# A minibinder against a DUF4178 domain-containing protein

The surface covered by this binder lay on a DUF4178 domain-containing protein from Alteromonadales. It spanned a helix, neighbouring strands and the loops around them, mixing aromatic and aliphatic side chains with polar ones.

Target sequence: MIHRPHGWVILKFTNEDDVFFKIFGSWRGGYLDGDSWRFSSGSNEPPVLSDCGRYWIWHQESGSCYHLPVKGEDGYSHYTAQILGSILIQSGVNGVFIERVKLSAILE

Starting minibinder, 80 residues: GSYYSPEEDKAIAQAMAERIRKKVDALVAAGNKSKKLEKKIDALFKEAVDNMSPKQMNLLLKLMTPNMMKAFYQFLVKMD

Structure prediction before any mutation:
Amino acid sequence: MIHRPHGWVILKFTNEDDVFFKIFGSWRGGYLDGDSWRFSSGSNEPPVLSDCGRYWIWHQESGSCYHLPVKGEDGYSHYTAQILGSILIQSGVNGVFIERVKLSAILE
Amino acid sequence: GSYYSPEEDKAIAQAMAERIRKKVDALVAAGNKSKKLEKKIDALFKEAVDNMSPKQMNLLLKLMTPNMMKAFYQFLVKMD
Repeated sequence: MIHRPHGWVILKFTNEDDVFFKIFGSWRGGYLDGDSWRFSSGSNEPPVLSDCGRYWIWHQESGSCYHLPVKGEDGYSHYTAQILGSILIQSGVNGVFIERVKLSAILE
Repeated sequence: GSYYSPEEDKAIAQAMAERIRKKVDALVAAGNKSKKLEKKIDALFKEAVDNMSPKQMNLLLKLMTPNMMKAFYQFLVKMD
């Protein structure tokens, strides 16, 4: 399955000795639909830029794939931003630490 | 259809919080040793993420006890 969020944020999870990256995806709703959000399953491999250069292709451990608009990094809606903020503010609960990172920082 | 009043948003969030709280309390009472309860709690969080608007979800997050938040972070690690 391919997910195409309108906006996205990369999250670095540190769980005990494990470090892994997940995608927070944000979708704006239409006139009759509300916004939505999702965390990806994670990946140990870097994304690959599409041939057209307009989105990143990032395969996840679950077998899902994300197509991330290059211009969508750190984009989200008001309500999905609040969800992400609430999650980040309680970072460190039960030894799970979550921080946002730039894609450029993980590409080296 | 997809519109809810502020009162309806609160009621939806409160109902889901109560469902999750009851299962989380039961898990704690079982000494955190019930995979069946863990699966039910994960299913409730998945239902919330899949079916609640972000506004409703924000209200739910504000109603959660520390034990519910612990369970939520475990769900997020597993979420796909």

The binder's third helix lay against target Trp37, Tyr79 and Ile83. Its fourth helix covered target Ile87, Gln90 and Val96, and its tail reached target Lys22, Arg38 and Phe39.

All structures and binding changes here were computed, and none was measured. Each design made one substitution in the parent, meaning the best binder up to that point.

## The tail and the two contact helices

The first design changed binder methionine 79 to arginine. The methionine had rested on target Trp37, Arg38 and Phe39, with its backbone hydrogen-bonded to target Lys22. According to the structural model, the substitution greatly decreased binding, and it was dropped. No reliable placement emerged, plausibly because a positive charge suited neither the aromatic rings nor the basic residues there.

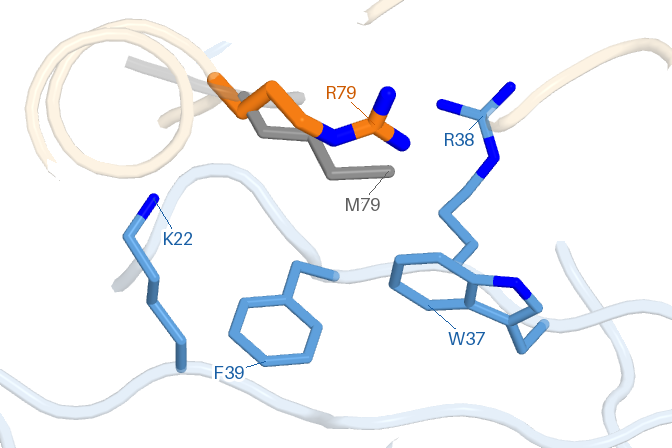
Methionine 79 to arginine, laid onto the parent's pose, with the old side chain gray, the new one orange, and target Lys22, Trp37, Arg38 and Phe39 blue. These views use one predicted model apiece and draw its polar contacts as dashes; the text goes by what most predictions agree on, which may be fewer bonds.

In the fourth helix, binder tyrosine 73 was changed to leucine. The tyrosine had touched target Ile87, Gln90, Val96 and Ile98 and hydrogen-bonded to the backbone of the first two. The variant's predicted affinity came out behind the parent's. Its position on the target was uncertain, but leucine lacks the reach and hydroxyl that this parent probably relied on.

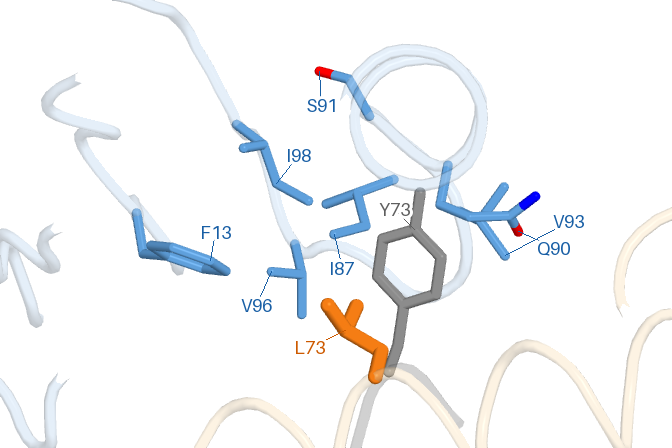
Tyrosine 73 to leucine, with target Ile87, Gln90, Val96 and Ile98.

In the third helix, binder methionine 57, which lay against target Trp37 and Ile83, was changed to phenylalanine. This binder outperformed the parent in predicted binding and took its place. Phe57 touched the same target residues, so the gain may have come from a rigid aromatic ring fitting them better than a flexible chain.

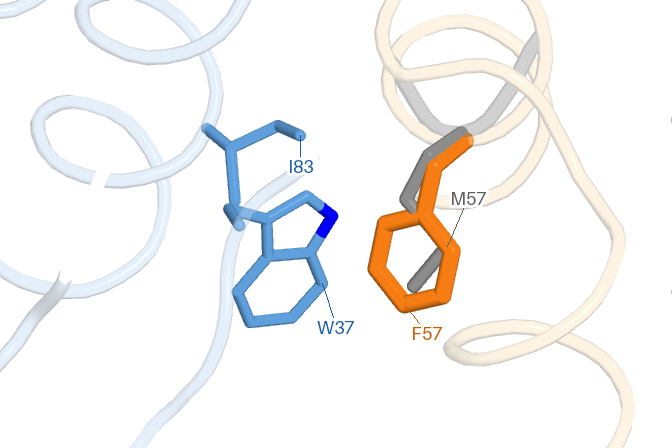
Methionine 57 to phenylalanine, with target Trp37 and Ile83.

With Phe57 carried forward, binder methionine 79 to arginine was tried again. Here the methionine had contacted target Arg38 and Phe39, keeping its backbone bond to Lys22. Modelled binding decreased sharply, and the parent stayed. The complex could not be predicted with confidence, again suggesting a poor match between arginine and this partly basic patch.

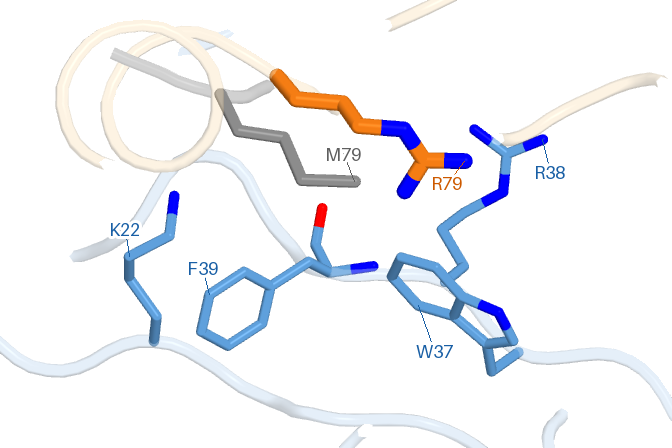
Methionine 79 to arginine, with target Lys22, Trp37, Arg38 and Phe39.

Binder valine 77 was changed to tyrosine. The valine had touched target Val96 and made a backbone hydrogen bond to target Lys22. The computed affinity fell short of the parent's. Tyr77 contacted target Phe20 and Val96 and hydrogen-bonded to Asn15, but the Lys22 bond was gone. The larger ring may have displaced the end of the helix, at a cost its new contacts did not repay.

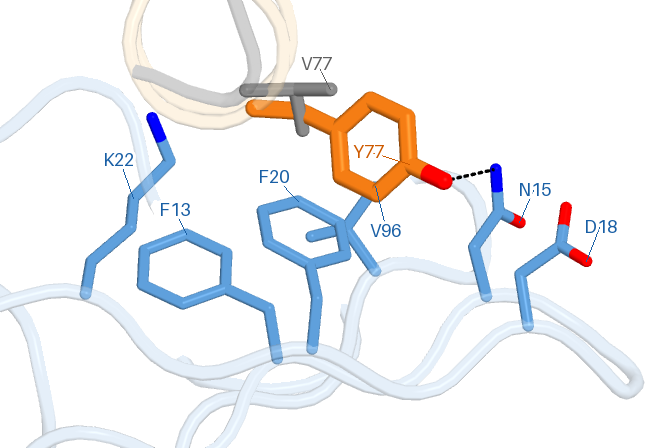
Valine 77 to tyrosine, with target Asn15, Phe20, Lys22 and Val96.

Binder tyrosine 73 to leucine was then made in the Phe57 parent, where the ring still met target Ile87, Gln90, Val96 and Ile98. This design underperformed the parent in predicted binding. Leu73 reached only target Gln90 and made no hydrogen bonds, while binder Phe72 lost touch with target Ile87. The smaller residue apparently loosened the packing around it.

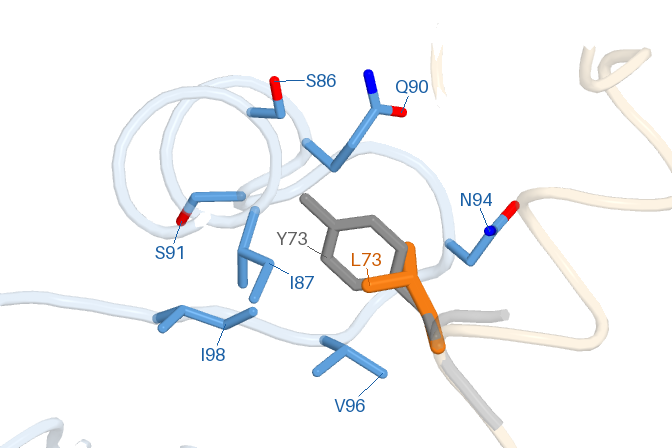
Tyrosine 73 to leucine, with target Ile87, Gln90, Ser91, Val96 and Ile98.

## Polar side chains along the interface

Binder asparagine 58 was changed to serine. From the third helix, the asparagine had lain against target Gln82 and Ile83, hydrogen-bonding to Gln82 and to the backbone of Tyr79 and Ile83. In the model, binding decreased greatly, and Asn58 was retained. The variant had no dependable pose. Serine was probably too short to replace an amide that can donate and accept hydrogen bonds at separate atoms.

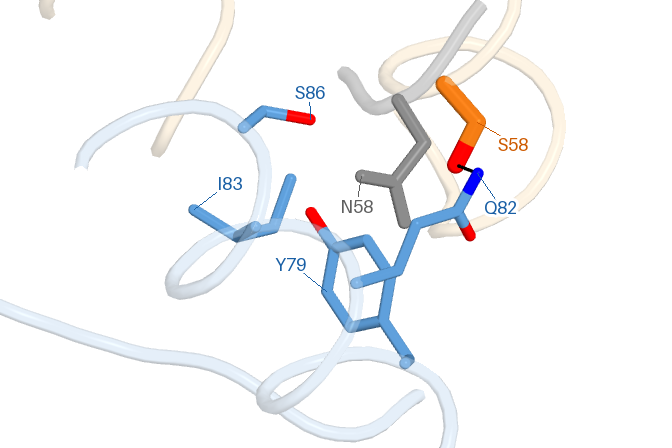
Asparagine 58 to serine, with target Tyr79, Gln82, Ile83 and Ser86.

Binder glutamine 74, which only grazed target Asn94 and Val96 from the fourth helix, was changed to methionine. Set against the parent, its predicted affinity came out behind. The model could not settle on a placement, and the glutamine's faint contacts did not explain the loss.

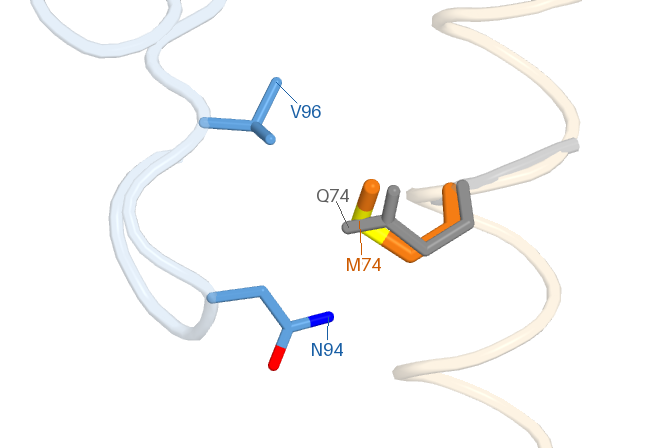
Glutamine 74 to methionine, with target Asn94 and Val96.

One helical turn away, binder lysine 70, which leaned on target Asn94, was changed to glutamine. This binder fell far below the parent in predicted binding. No trustworthy complex was obtained. Glutamine may have lacked the long, flexible nonpolar stretch of lysine, although so limited a contact hardly accounted for the size of the drop.

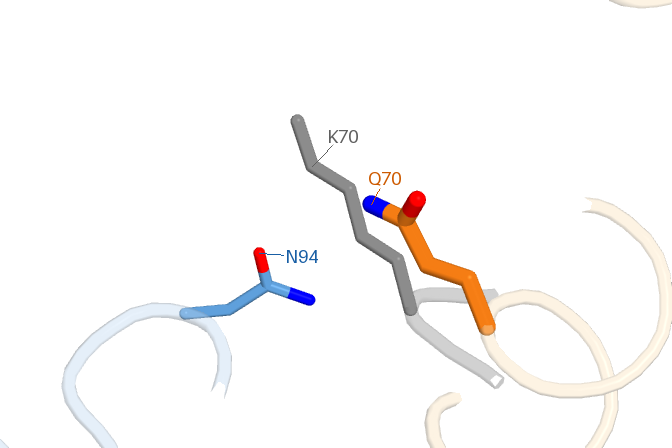
Lysine 70 to glutamine, with target Asn94.

In the second helix, binder aspartate 50, which just brushed target Arg38, was changed to asparagine. The model predicted decreased binding, so Asp50 stayed. Asn50 brushed the same arginine, leaving no change in contacts to explain the result. Removing the negative charge may have weakened a longer-range attraction.

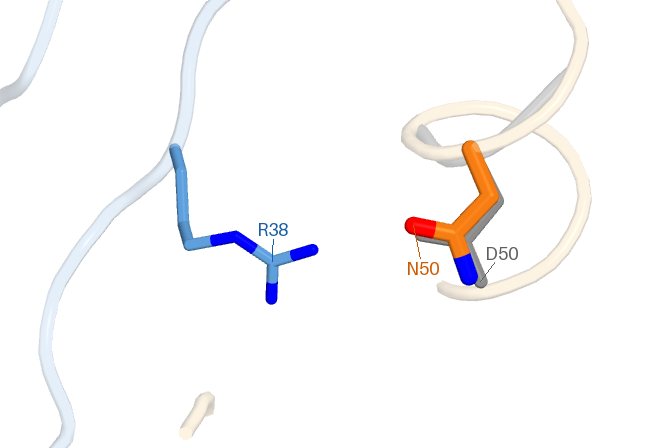
Aspartate 50 to asparagine, with target Arg38.

## The target's helix and the loop beyond it

Binder lysine 70, beside Asn94 in the target's loop, was next changed to tyrosine. The variant's computed affinity trailed the parent's. Tyr70 still touched that asparagine, but binder Pro54 lost contact with target Thr80. A bulky, rigid ring here may have shifted how the whole binder sat.

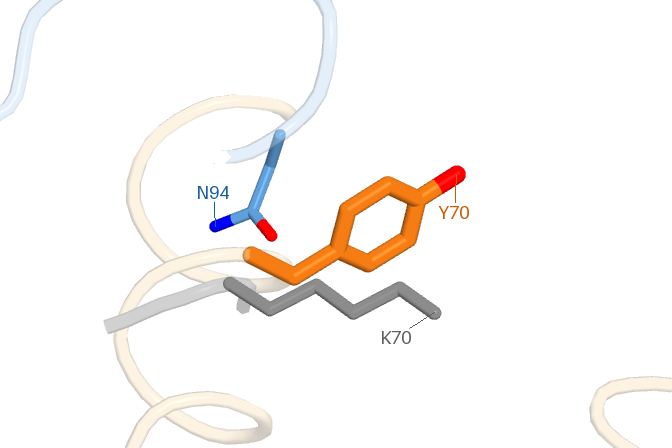
Lysine 70 to tyrosine, with target Asn94.

The neighbouring binder residue, methionine 69, which touched target Gln90, was changed to tryptophan. This design far outperformed the parent in predicted binding and became the new parent, carrying both Phe57 and Trp69.

Trp69 spread across target Ser86, Ile87 and Gln90. Elsewhere, binder Leu61 gained contact with target Ile83 and binder Val77 with target Phe20, although binder Tyr73 lost its hydrogen bond to the backbone of target Gln90. The broad indole ring probably covered the target's helix more fully and helped seat both contact helices.

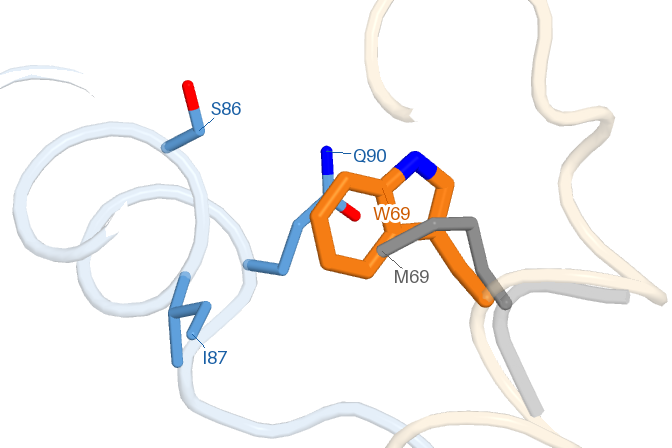
Methionine 69 to tryptophan, with target Ser86, Ile87 and Gln90.

## From the tail back to the third helix

Binder methionine 79 to arginine was made in this parent too, where the methionine lay on target Arg38 and Phe39 with its backbone bonded to Lys22. According to the model, binding decreased, and the substitution was not kept.

Arg79 formed salt bridges with target Asp18 and Glu61 and lay against Phe20 and Glu61, giving up the methionine's contacts. Binder Pro54 and Leu76 gained contacts, but binder Trp69, Lys70 and Tyr73 lost interactions with target Ile87, Asn94 and Ser91, respectively. The salt bridges apparently did not compensate for leaving the original site and disturbing the fourth helix.

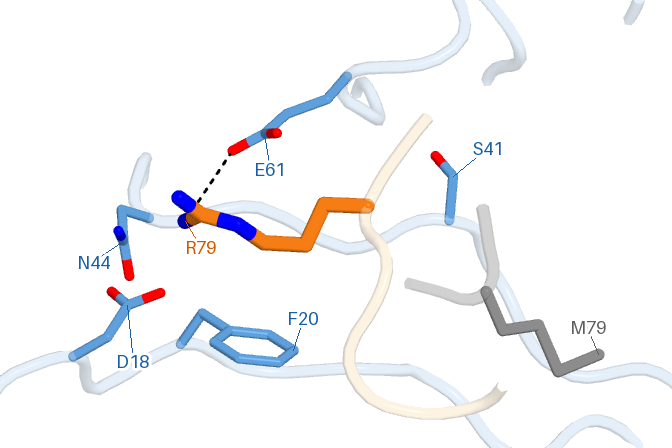
Methionine 79 to arginine, with the parent laid onto the variant's pose beside target Asp18, Phe20 and Glu61.

Binder tyrosine 73 to leucine was also revisited. The tyrosine now touched target Ile87, Gln90, Ser91, Val93, Val96 and Ile98, hydrogen-bonding to the backbone of Ile87 and Ser91. Predicted affinity came out about even, and the parent was kept.

Leu73 contacted target Gln90, Val93 and Val96. Binder Asn58 no longer lay against target Ile83, nor binder Val77 against target Phe13, and binder Lys70 lost its backbone bond to target Asn94. Trp69 may have anchored this region well enough to make the tyrosine less necessary, showing how a substitution's effect can depend on its neighbours.

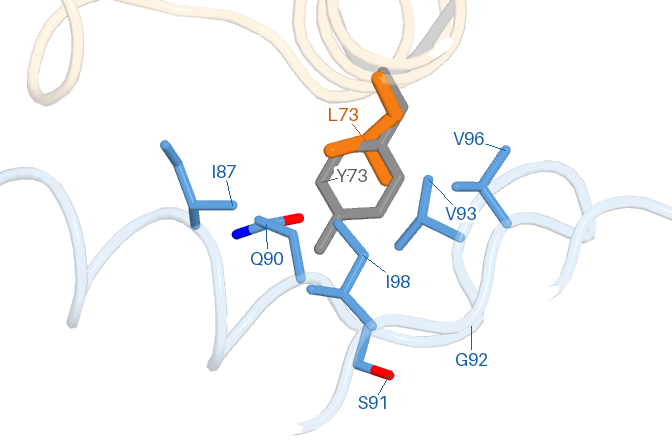
Tyrosine 73 to leucine, with target Ile87, Gln90, Ser91, Val93 and Val96.

Binder lysine 70 was changed to methionine. The lysine had rested on target Val93 and Asn94, with its backbone hydrogen-bonded to Asn94. This binder roughly matched the parent in predicted binding and was not carried forward. Met70 preserved those interactions, though binder Val77 lost target Phe20. In this parent at least, a long, flexible, largely nonpolar chain seemed to matter more than charge. Glutamine and tyrosine had been tried only before Trp69 was present, which limited the comparison.

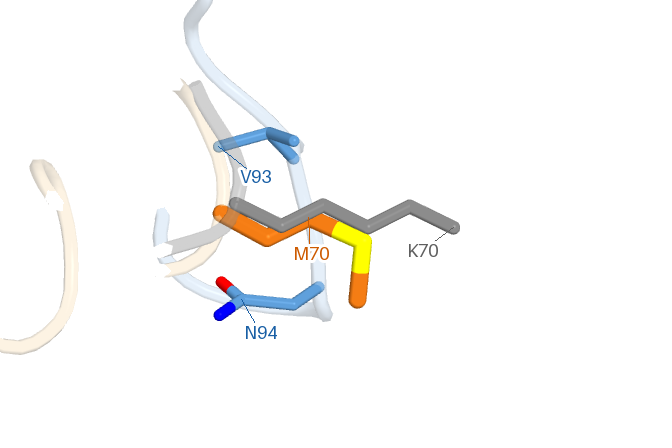
Lysine 70 to methionine, with target Val93 and Asn94.

Binder phenylalanine 57, seated against target Trp37 and Ile83, was changed to arginine. Modelled binding decreased greatly, and Phe57 remained. No convincing arrangement of the complex emerged. A hydrophobic patch that accommodated methionine and phenylalanine probably could not offset the cost of burying a charge.

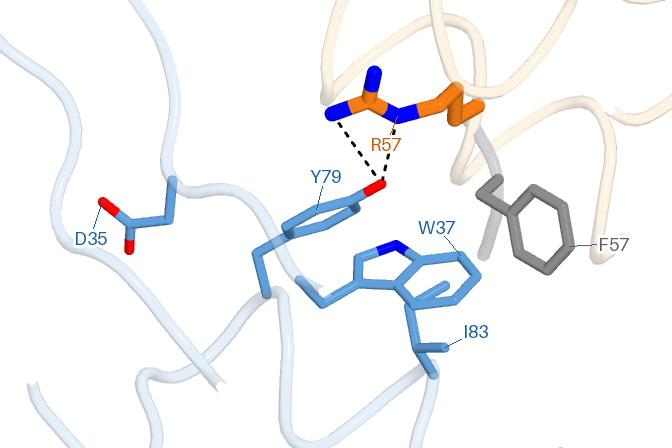
Phenylalanine 57 to arginine, with target Asp35, Trp37, Tyr79 and Ile83.

## The whole interface

The best design overall combined methionine 57 to phenylalanine with methionine 69 to tryptophan. Its predicted binding was far better than that of the starting binder, and its interface was modelled with confidence.

Final sequence: GSYYSPEEDKAIAQAMAERIRKKVDALVAAGNKSKKLEKKIDALFKEAVDNMSPKQFNLLLKLMTPNMWKAFYQFLVKMD

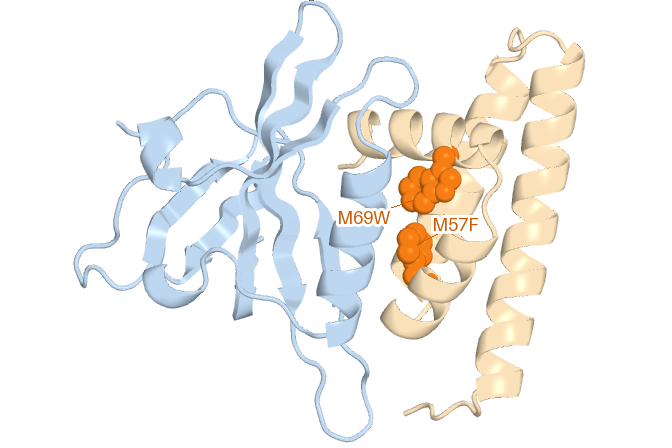
The final complex, with the target pale blue, the binder pale orange, and the substituted side chains Phe57 and Trp69 as orange spheres.

The predictions favored large aromatic side chains at two binder positions: phenylalanine at 57, against target Trp37 and Ile83, and tryptophan at 69, across target Ser86, Ile87 and Gln90. They also favored keeping binder Asn58 for its hydrogen bonds to the target's helix, with a compact Val77 and an uncharged Met79 where the backbone met target Lys22. Binder position 73 was best served by tyrosine until Trp69 made leucine comparable. Position 70 suited lysine or, alongside Trp69, methionine.

On the binder, the predictions disfavored arginine at 57 or 79, serine at 58, tyrosine at 70 or 77, and glutamine at 70. They also favored leaving Asp50 and Gln74 in place, even though both made only light contact with the target.